A tryptophan, the only one at this site, lies beside a phenylalanine and a valine in a greasy patch among the target's helices, with charged side chains nearby. The target is a TetR family transcriptional regulator from Actinomycetes, and the binder is a nanobody. Every structure and binding effect here is a model's prediction, not an experimental finding.

Target sequence: MSAPSLRARVRTEMIEEIKAAARRRLATDGADLSLRGVARDLGIVASALYRYFPSRDDLLTTLILEGYESLGAAAASAAAAPPDDDYRGRWLAACTAVRDWALAHPAEYGLLYGSPVPGYKAPADTIGPASVVVLLLSDIATEAAAAGHIDPPPASTPLPTPVRTDLRALIERRIQTEQLTGNLPEDVLDRVFAGWTQLFGLINFEIFGRLDGTIEARAEYFTHHMTLMADLVGLPDTPERYRATT

Starting nanobody: EVQLVESGGGLVQPGGSLRLSCAASGVTGRILLAGWFRQAPGKGREFVATHKSIFRGERTNYADSVKGRFTISRDNAGNSVYLQMNSLRAEDTAVYYCLFAVLDRTKFLGSLPYWGQGTQVTVSS

In silico complex, binder last:
């Protein structure tokens, strides 16, 4: 039997146990969790833990990356359930899955989107994973635009030139790397970003108690606002829903 | 290092069929998109078909000129992409390129494109 195979299996299991213990401590300690506390929970000496995670920052980075992956997977899975041409349904399913994830994982959500952790600098390789939700929302809008189905509200304020420049650079990079056919107008991407920021803004206010005593119908309010954002982006209603309301 | 190996091109009569394959090796990140593009002599590279896979979401998209005739698919591991081409026409003659776009972990909304070397498809009587 190969010693590297056994050694690799033990290492993997220990890493998973350390991560699980660390996640439990996030609920009580937040980002102030200590490697010594985690080692104590596992019944091991702290020096043994450092073989797997040389610093608290390495452990935090691992938890952050896995949090983004878990969140992105939940949103993408939900967005896959509606029919391909139900762009609004896919948008609402993605947004609702993000909220459901945050409610199910409030400590992890706080690590990702809460207050900055003093002395912690997230590595550059967290930037792409952090953008998966807005990538998914942008793709829904891009598909609707390519199919000729984007119908945004009339007459919007012109984008300031520096904002248009930033959005154009993002669009051009995606065209070059994903070879997208059809145009995603800069104004549509701007509105996707408005929906994206409203999504996380509402969830943050809910998770961190800012809606207490004001909006108690949280799920209904959330769905209402994500529908308003879908309208702002110009995502079409289903034909049956549209006929029923006109 | 990422390597894309294309196969399945060739000479075929109008109305015939071909199946293109592209196998990716050395991919160390999440594949966001796999697809096929083509370039006829003297023309620019043209979109044919894509298969997007963000985590568990899977979506296909086709150029209008190939809808109903071409089908893109991927294997379960997602490291190979296929293009079934039926009812081939003379205007389908081109070099066909596969594309894999991989999530760039270091860029906001970022991806890294990888292209195959191309395989010739010739539709001629």
């Amino acid at each position: 039997m190969s010693a590297p195979s056994l050694r690799a299996r033990v290492r993997t299991e220990m890493i998973e146990e350390i991560k699980a213990a660390a996640r439990r401590r996030l609920a009580t300690d937040g980002a102030d969790l200590s490697l010594r506390g985690v080692a104590r929970d596992l019944g091991i000496v702290a020096s043994a833990l450092y073989r797997y995670f040389p610093s608290r920052d390495d452990l935090l980075t691992t938890l952050i990356l896995e949090g983004y992956e878990s969140l992105g997977a939940a949103a993408a899975s939900a967005a896959a359930a509606p029919p391909d041409d139900d762009y609004r349904g896919r948008w609402l399913a993605a947004c609702t899955a993000v909220r459901d994830w945050a409610l199910a994982h409030p400590a992890e959500y706080g690590l990702l989107y809460g207050s900055p952790v003093p002395g912690y600098k997230a590595p550059a390789d967290t930037i792409g994973p952090a953008s998966v939700v807005v990538l998914l929302l942008s793709d829904i809008a891009t598909e609707a635009a390519a199919a000729g189905h984007i119908d945004p509200p009339p007459a919007s304020t012109p984008l300031p030139t520096p904002v248009r420049t930033d959005l154009r650079a993002l669009i051009e990079r995606r065209i070059q790397t994903e070879q997208l056919t059809g145009n995603l107008p800069e104004d549509v991407l701007d509105r996707v970003f408005a929906g994206w920021t409203q999504l996380f803004g509402l969830i943050n206010f809910e998770i961190f108690g800012r809606l207490d005593g004001t909006i108690e119908a949280r799920a209904e309010y959330f769905t209402h606002h994500m529908t308003l954002m879908a309208d702002l982006v110009g995502l079409p209603d289903t034909p049956e829903r549209y006929r029923a309301t006109t | 290092e990422v390597q894309l190996v294309e196969s399945g091109g060739g000479l075929v009569q109008p109305g015939g069929s071909l199946r293109l394959s592209c196998a990716a090796s050395g991919v160390t990140g999440r594949i966001l998109l796999a697809g096929w593009f083509r370039q006829a002599p003297g023309k620019g590279r043209e979109f044919v078909a894509t298969h997007k896979s963000i985590f568990r979401g899977e979506r296909t998209n086709y150029a209008d000129s190939v809808k109903g005739r071409f089908t893109i698919s991927r294997d379960n591991a997602g490291n190979s992409v296929y293009l079934q081409m039926n009812s081939l026409r003379a205007e389908d003659t081109a070099v066909y390129y596969c594309l894999f776009a991989v999530l760039d972990r270091t860029k906001f909304l970022g991806s890294l494109p990888y292209w195959g070397q191309g395989t010739q498809v010739t539709v001629s009587s």

Numbering runs sequentially along each chain and follows no antibody scheme. Edits are always in the binder, and each mutant is compared with the parent, the best design so far.

The first mutant is G57V/F108Q/P113Y. G57, in CDR2, has no lasting contact. In CDR3, F108 rests against that tryptophan, W196, and the target's S131, V134 and F193, while P113 meets target T177. Predicted affinity is far lower, and the model cannot place the binder reliably. Lost hydrophobic contact or altered loop shapes could be responsible, but the edits cannot be separated.

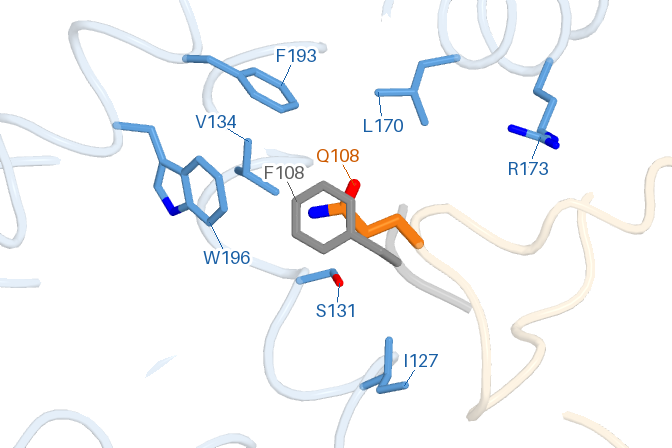
F108Q near target V134, F193 and W196, with the old side chain gray, the new one orange and the target's residues blue. Only one of the repeated predictions is pictured each time, with dashes for its possible hydrogen bonds; a bond that most other predictions lack is treated as absent in the text.

Next comes F55L/R59P/L109I. In CDR2, F55 covers target G72, A73, A76 and V132, and R59 forms salt bridges with target D84 and E143. L109, in CDR3, touches target V134, L135 and F193. The modelled interaction gets much weaker, with no trustworthy arrangement to inspect. Proline removes a charge and restricts the backbone, though either other edit might also matter.

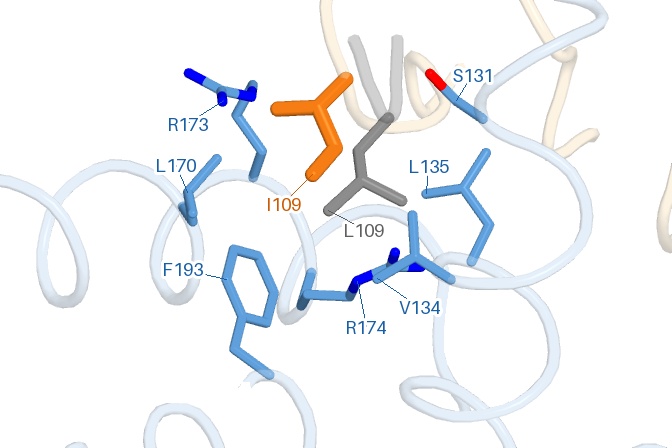
L109I beside target S131, V134, L135 and F193.

L109F changes that same leucine alone, a residue whose backbone also hydrogen-bonds to target S131. Predicted affinity is higher. The ring keeps this bond and the V134 and L135 contacts, gives up F193, and reaches target S138, L170, R174 and L189. It probably fills a hollow that leucine only partly occupies, outweighing losses elsewhere such as the salt bridge from binder K52 to target D139. This mutant becomes the parent.

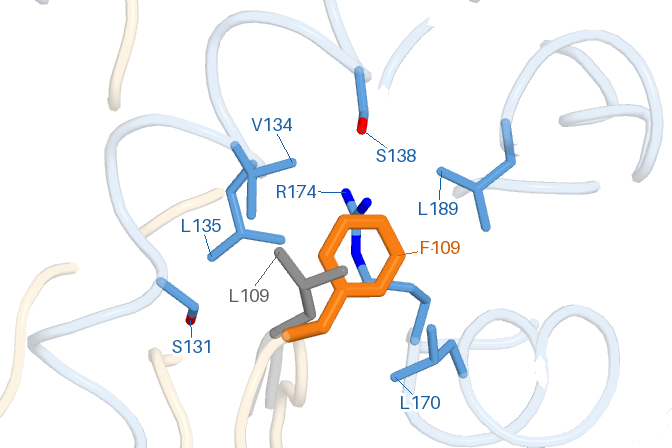
L109F among target V134, L135, S138, L170, R174 and L189.

R105K alters a CDR3 arginine that now forms a salt bridge with target D125 and backbone hydrogen bonds with target I127 and G128. The edit is predicted to be harmless, with no clear gain. Lysine stays against D125 and keeps the G128 bond but loses the other two interactions, suggesting they contribute little. The parent stays.

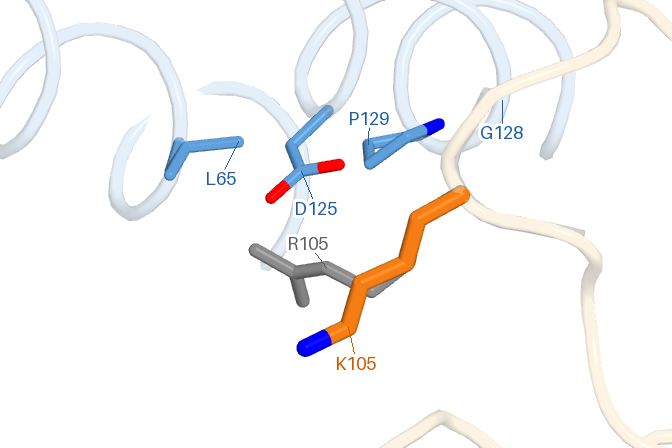
R105K near target D125, G128 and P129.

F109W enlarges the ring lying between target V134, L135, L170 and L189. The modelled interaction gets weaker, and phenylalanine is retained. Tryptophan keeps the old contacts, adds target F193 and hydrogen-bonds to the backbone of L170, so the contacts alone do not explain the loss. The larger ring may crowd the hollow: its neighbor F108 loses touch with target A130.

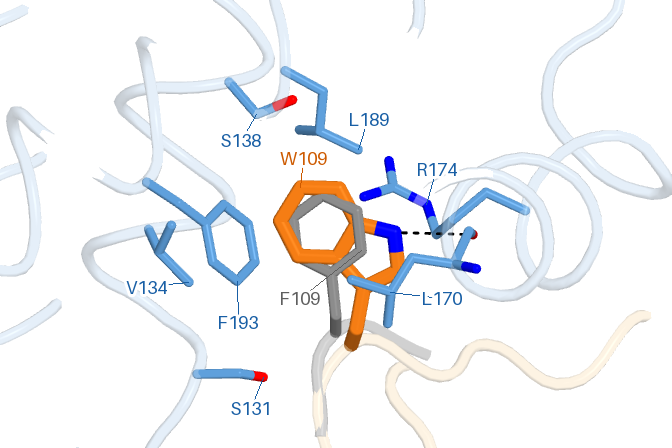
F109W surrounded by target V134, S138, L170, R174, L189 and F193.

R56L replaces a CDR2 arginine that only grazes target S77 and A80. It is predicted to be helpful. Leucine lies against target D139, and binder K52 regains its salt bridge to that aspartate. Binder R59 trades its bridge with target E143 for a hydrogen bond to the backbone of target A79. Removing a poorly used charge may let the loop settle more favorably. The edit is carried forward.

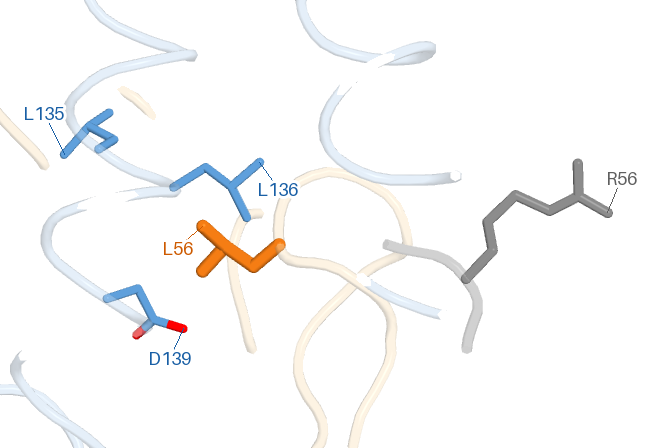
R56L near target L135, L136 and D139, with the old binder laid onto the new pose.

F108M swaps the ring that touches target A130, S131, V134, F193 and W196 for a flexible chain. Predicted affinity is lower, so the edit is dropped. Methionine keeps the backbone hydrogen bond to target R173 and picks up target I127, but leaves V134 and F193. It may fit awkwardly here; the lost contacts need not be the cause.

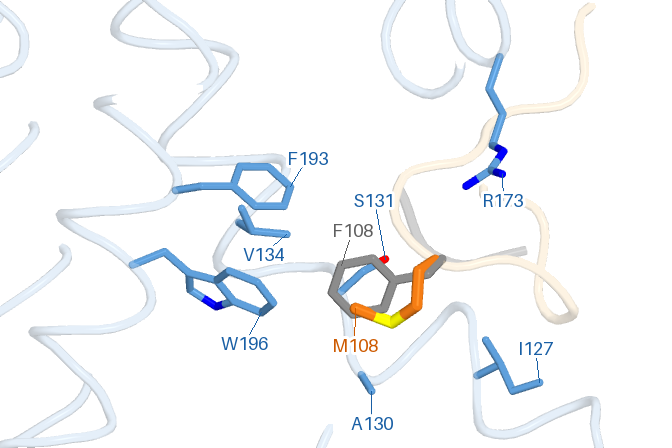
F108M beside target I127, A130, S131, V134, F193 and W196.

G110A adds a methyl group to a CDR3 position that just brushes target R173. The modelled interaction is essentially unchanged. Alanine makes fuller contact with R173, while binder R105 loses its backbone bond to target I127. There seems to be room for a methyl but little reward, and glycine stays.

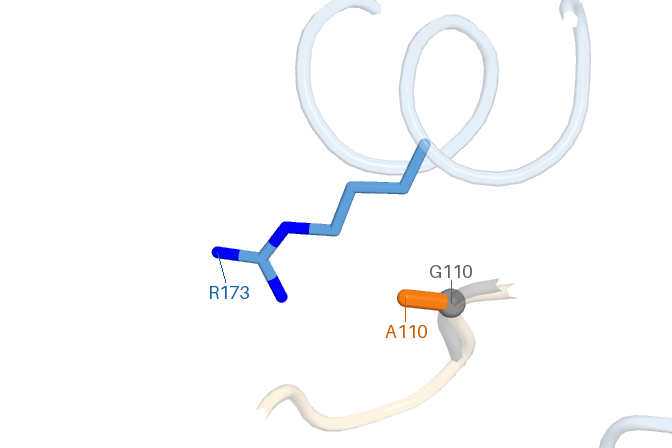
G110A next to target R173.

K107T/F109N/P113I changes three CDR3 positions. K107 skims target I127, G128 and R173, F109 occupies its hydrophobic hollow, and P113 has no persistent partner in this parent. Together the edits are predicted to be very harmful, and no dependable pose emerges. A small polar asparagine seems ill suited to the hollow, although its effect is not isolated.

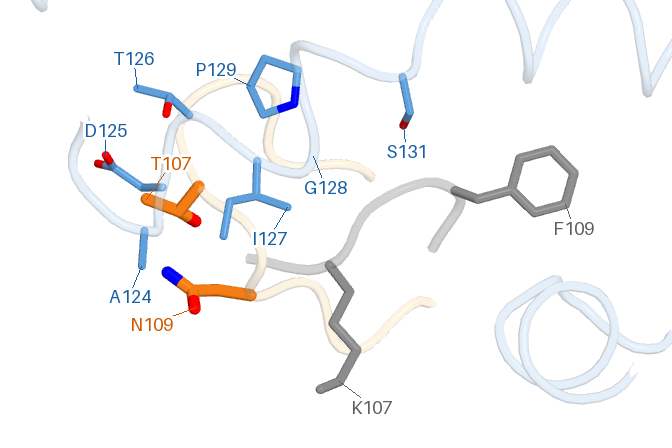
F109N and K107T with the target stretch from A124 to S131, the variant laid onto the earlier design's pose.

In L103S/F109L/S111W, the old L103 touches target G128, F109 reaches target L170 and L189, and S111 shares a backbone hydrogen bond with target R173. Predicted affinity is much lower. S103 loses contact, and L109 no longer reaches S138, L170, R174 or L189. W111 meets target R174 and T177 but gives up the backbone bond. Returning to leucine probably costs something, as the earlier single edit suggests, but the other two may add to it.

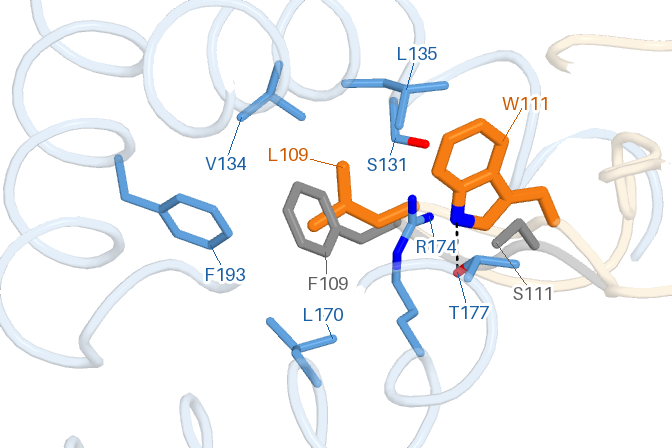
F109L and S111W near target V134, L135, L170, R174, T177 and F193.

R30L/L33A/A101V spans two loops. In CDR1, R30 forms a salt bridge with target E69 and L33 touches target L180; in CDR3, A101 has no stable contact. The modelled interaction gets stronger. L30 remains against E69 without the charge pair, A33 withdraws almost entirely from L180, and V101 reaches both L180 and target T177. Valine may take up space the leucine vacates, but no edit can be credited alone. All three enter the parent.

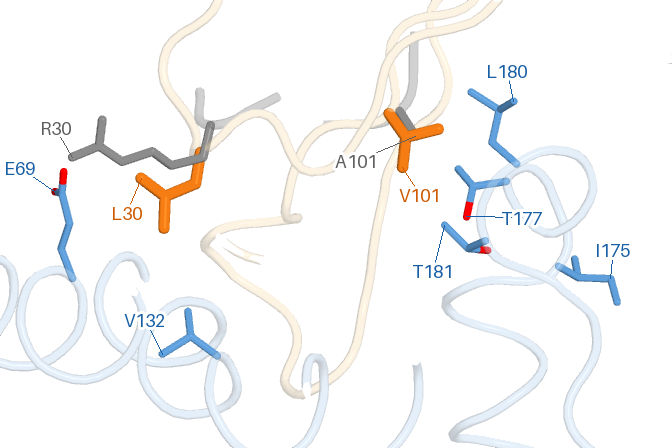
A101V and R30L with target E69, T177, L180 and T181.

F108S removes the ring lying against target V134, F193 and W196. Predicted affinity is about the same, and the parent is kept. Serine preserves only the backbone hydrogen bond to target R173. The contacts do not explain why serine is tolerated when methionine was not, and the parents differ too. The backbone bond may matter more than the ring's many neighbors would suggest.

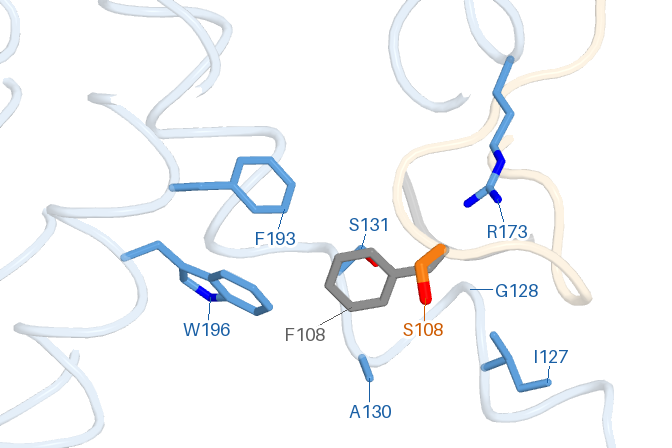
F108S near target A130, S131, R173, F193 and W196.

R59K/D104N/R105Q changes three charged residues. R59 bridges target D84 and E143 in this parent but sits near the like-charged target R90; D104 grazes target G128; R105 pairs with target D125. The set is predicted to be harmless, without an advantage, and is not adopted. K59 keeps the D84 bridge and bonds to the backbone of target A80, N104 remains marginal, and Q105 bonds to the backbone of D125. New hydrogen bonds may offset the lost charge pairs.

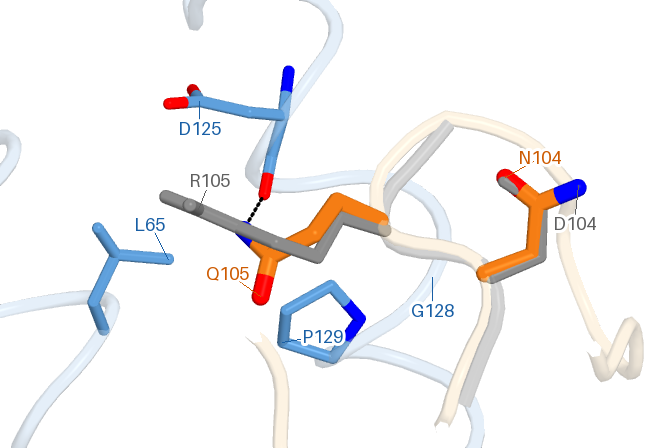
R105Q and D104N near target D125, G128 and P129.

K107E reverses the charge of a lysine now resting against target R173. The modelled interaction holds steady, so lysine stays. Glutamate does form a salt bridge with R173, but the cost of stripping water from both charges may cancel the benefit.

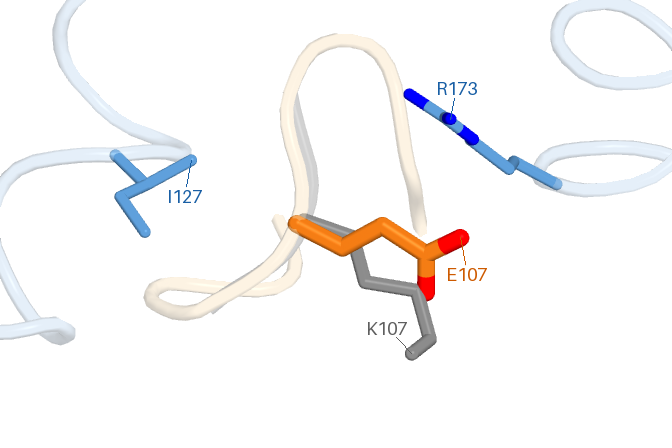
K107E beside target I127 and R173.

F55Y adds a hydroxyl to the CDR2 ring, which in this parent touches target E69 and A73. Predicted affinity hardly moves. Tyrosine also contacts target G72 but makes no new hydrogen bond, so the hydroxyl appears to be accommodated without being useful. The edit is not kept.

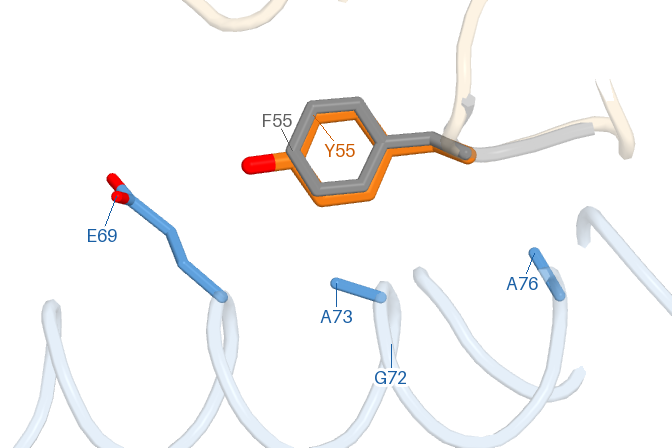
F55Y against target E69, G72, A73 and A76.

The best design overall carries R30L/L33A/R56L/A101V/L109F. Its predicted affinity is far higher than that of the start, and its interface is modelled with confidence.

Final nanobody: EVQLVESGGGLVQPGGSLRLSCAASGVTGLILAAGWFRQAPGKGREFVATHKSIFLGERTNYADSVKGRFTISRDNAGNSVYLQMNSLRAEDTAVYYCLFVVLDRTKFFGSLPYWGQGTQVTVSS

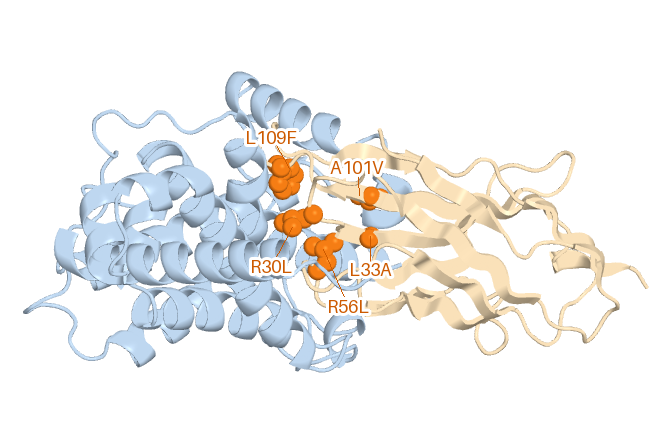
The whole final complex, with the target pale blue, the binder pale orange and side chains that differ from the start as orange spheres.

The predictions favor a binder anchored by CDR3. The clearest preference is phenylalanine at binder position 109, in the hollow lined by target V134, L135, L170 and L189; leucine appears too small and tryptophan too large. Backbone hydrogen bonds from binder 105, 108, 109 and 111 to target G128, S131 and R173 accompany it. Position 108, facing target W196, accepts phenylalanine or serine, while methionine is disfavored.

In CDR2, the model prefers leucine to arginine at 56, beside the salt bridge from binder K52 to target D139, and accepts either phenylalanine or tyrosine at 55. Leucine at 30, alanine at 33 and valine at 101 are favored as a set, with the valine covering target T177 and L180. Charge seems negotiable at 105 and 107, and an extra salt bridge need not raise predicted affinity. The combinations to avoid are those tried here that replace 108 or 109 along with other loop residues, all of which are predicted to bind far more weakly.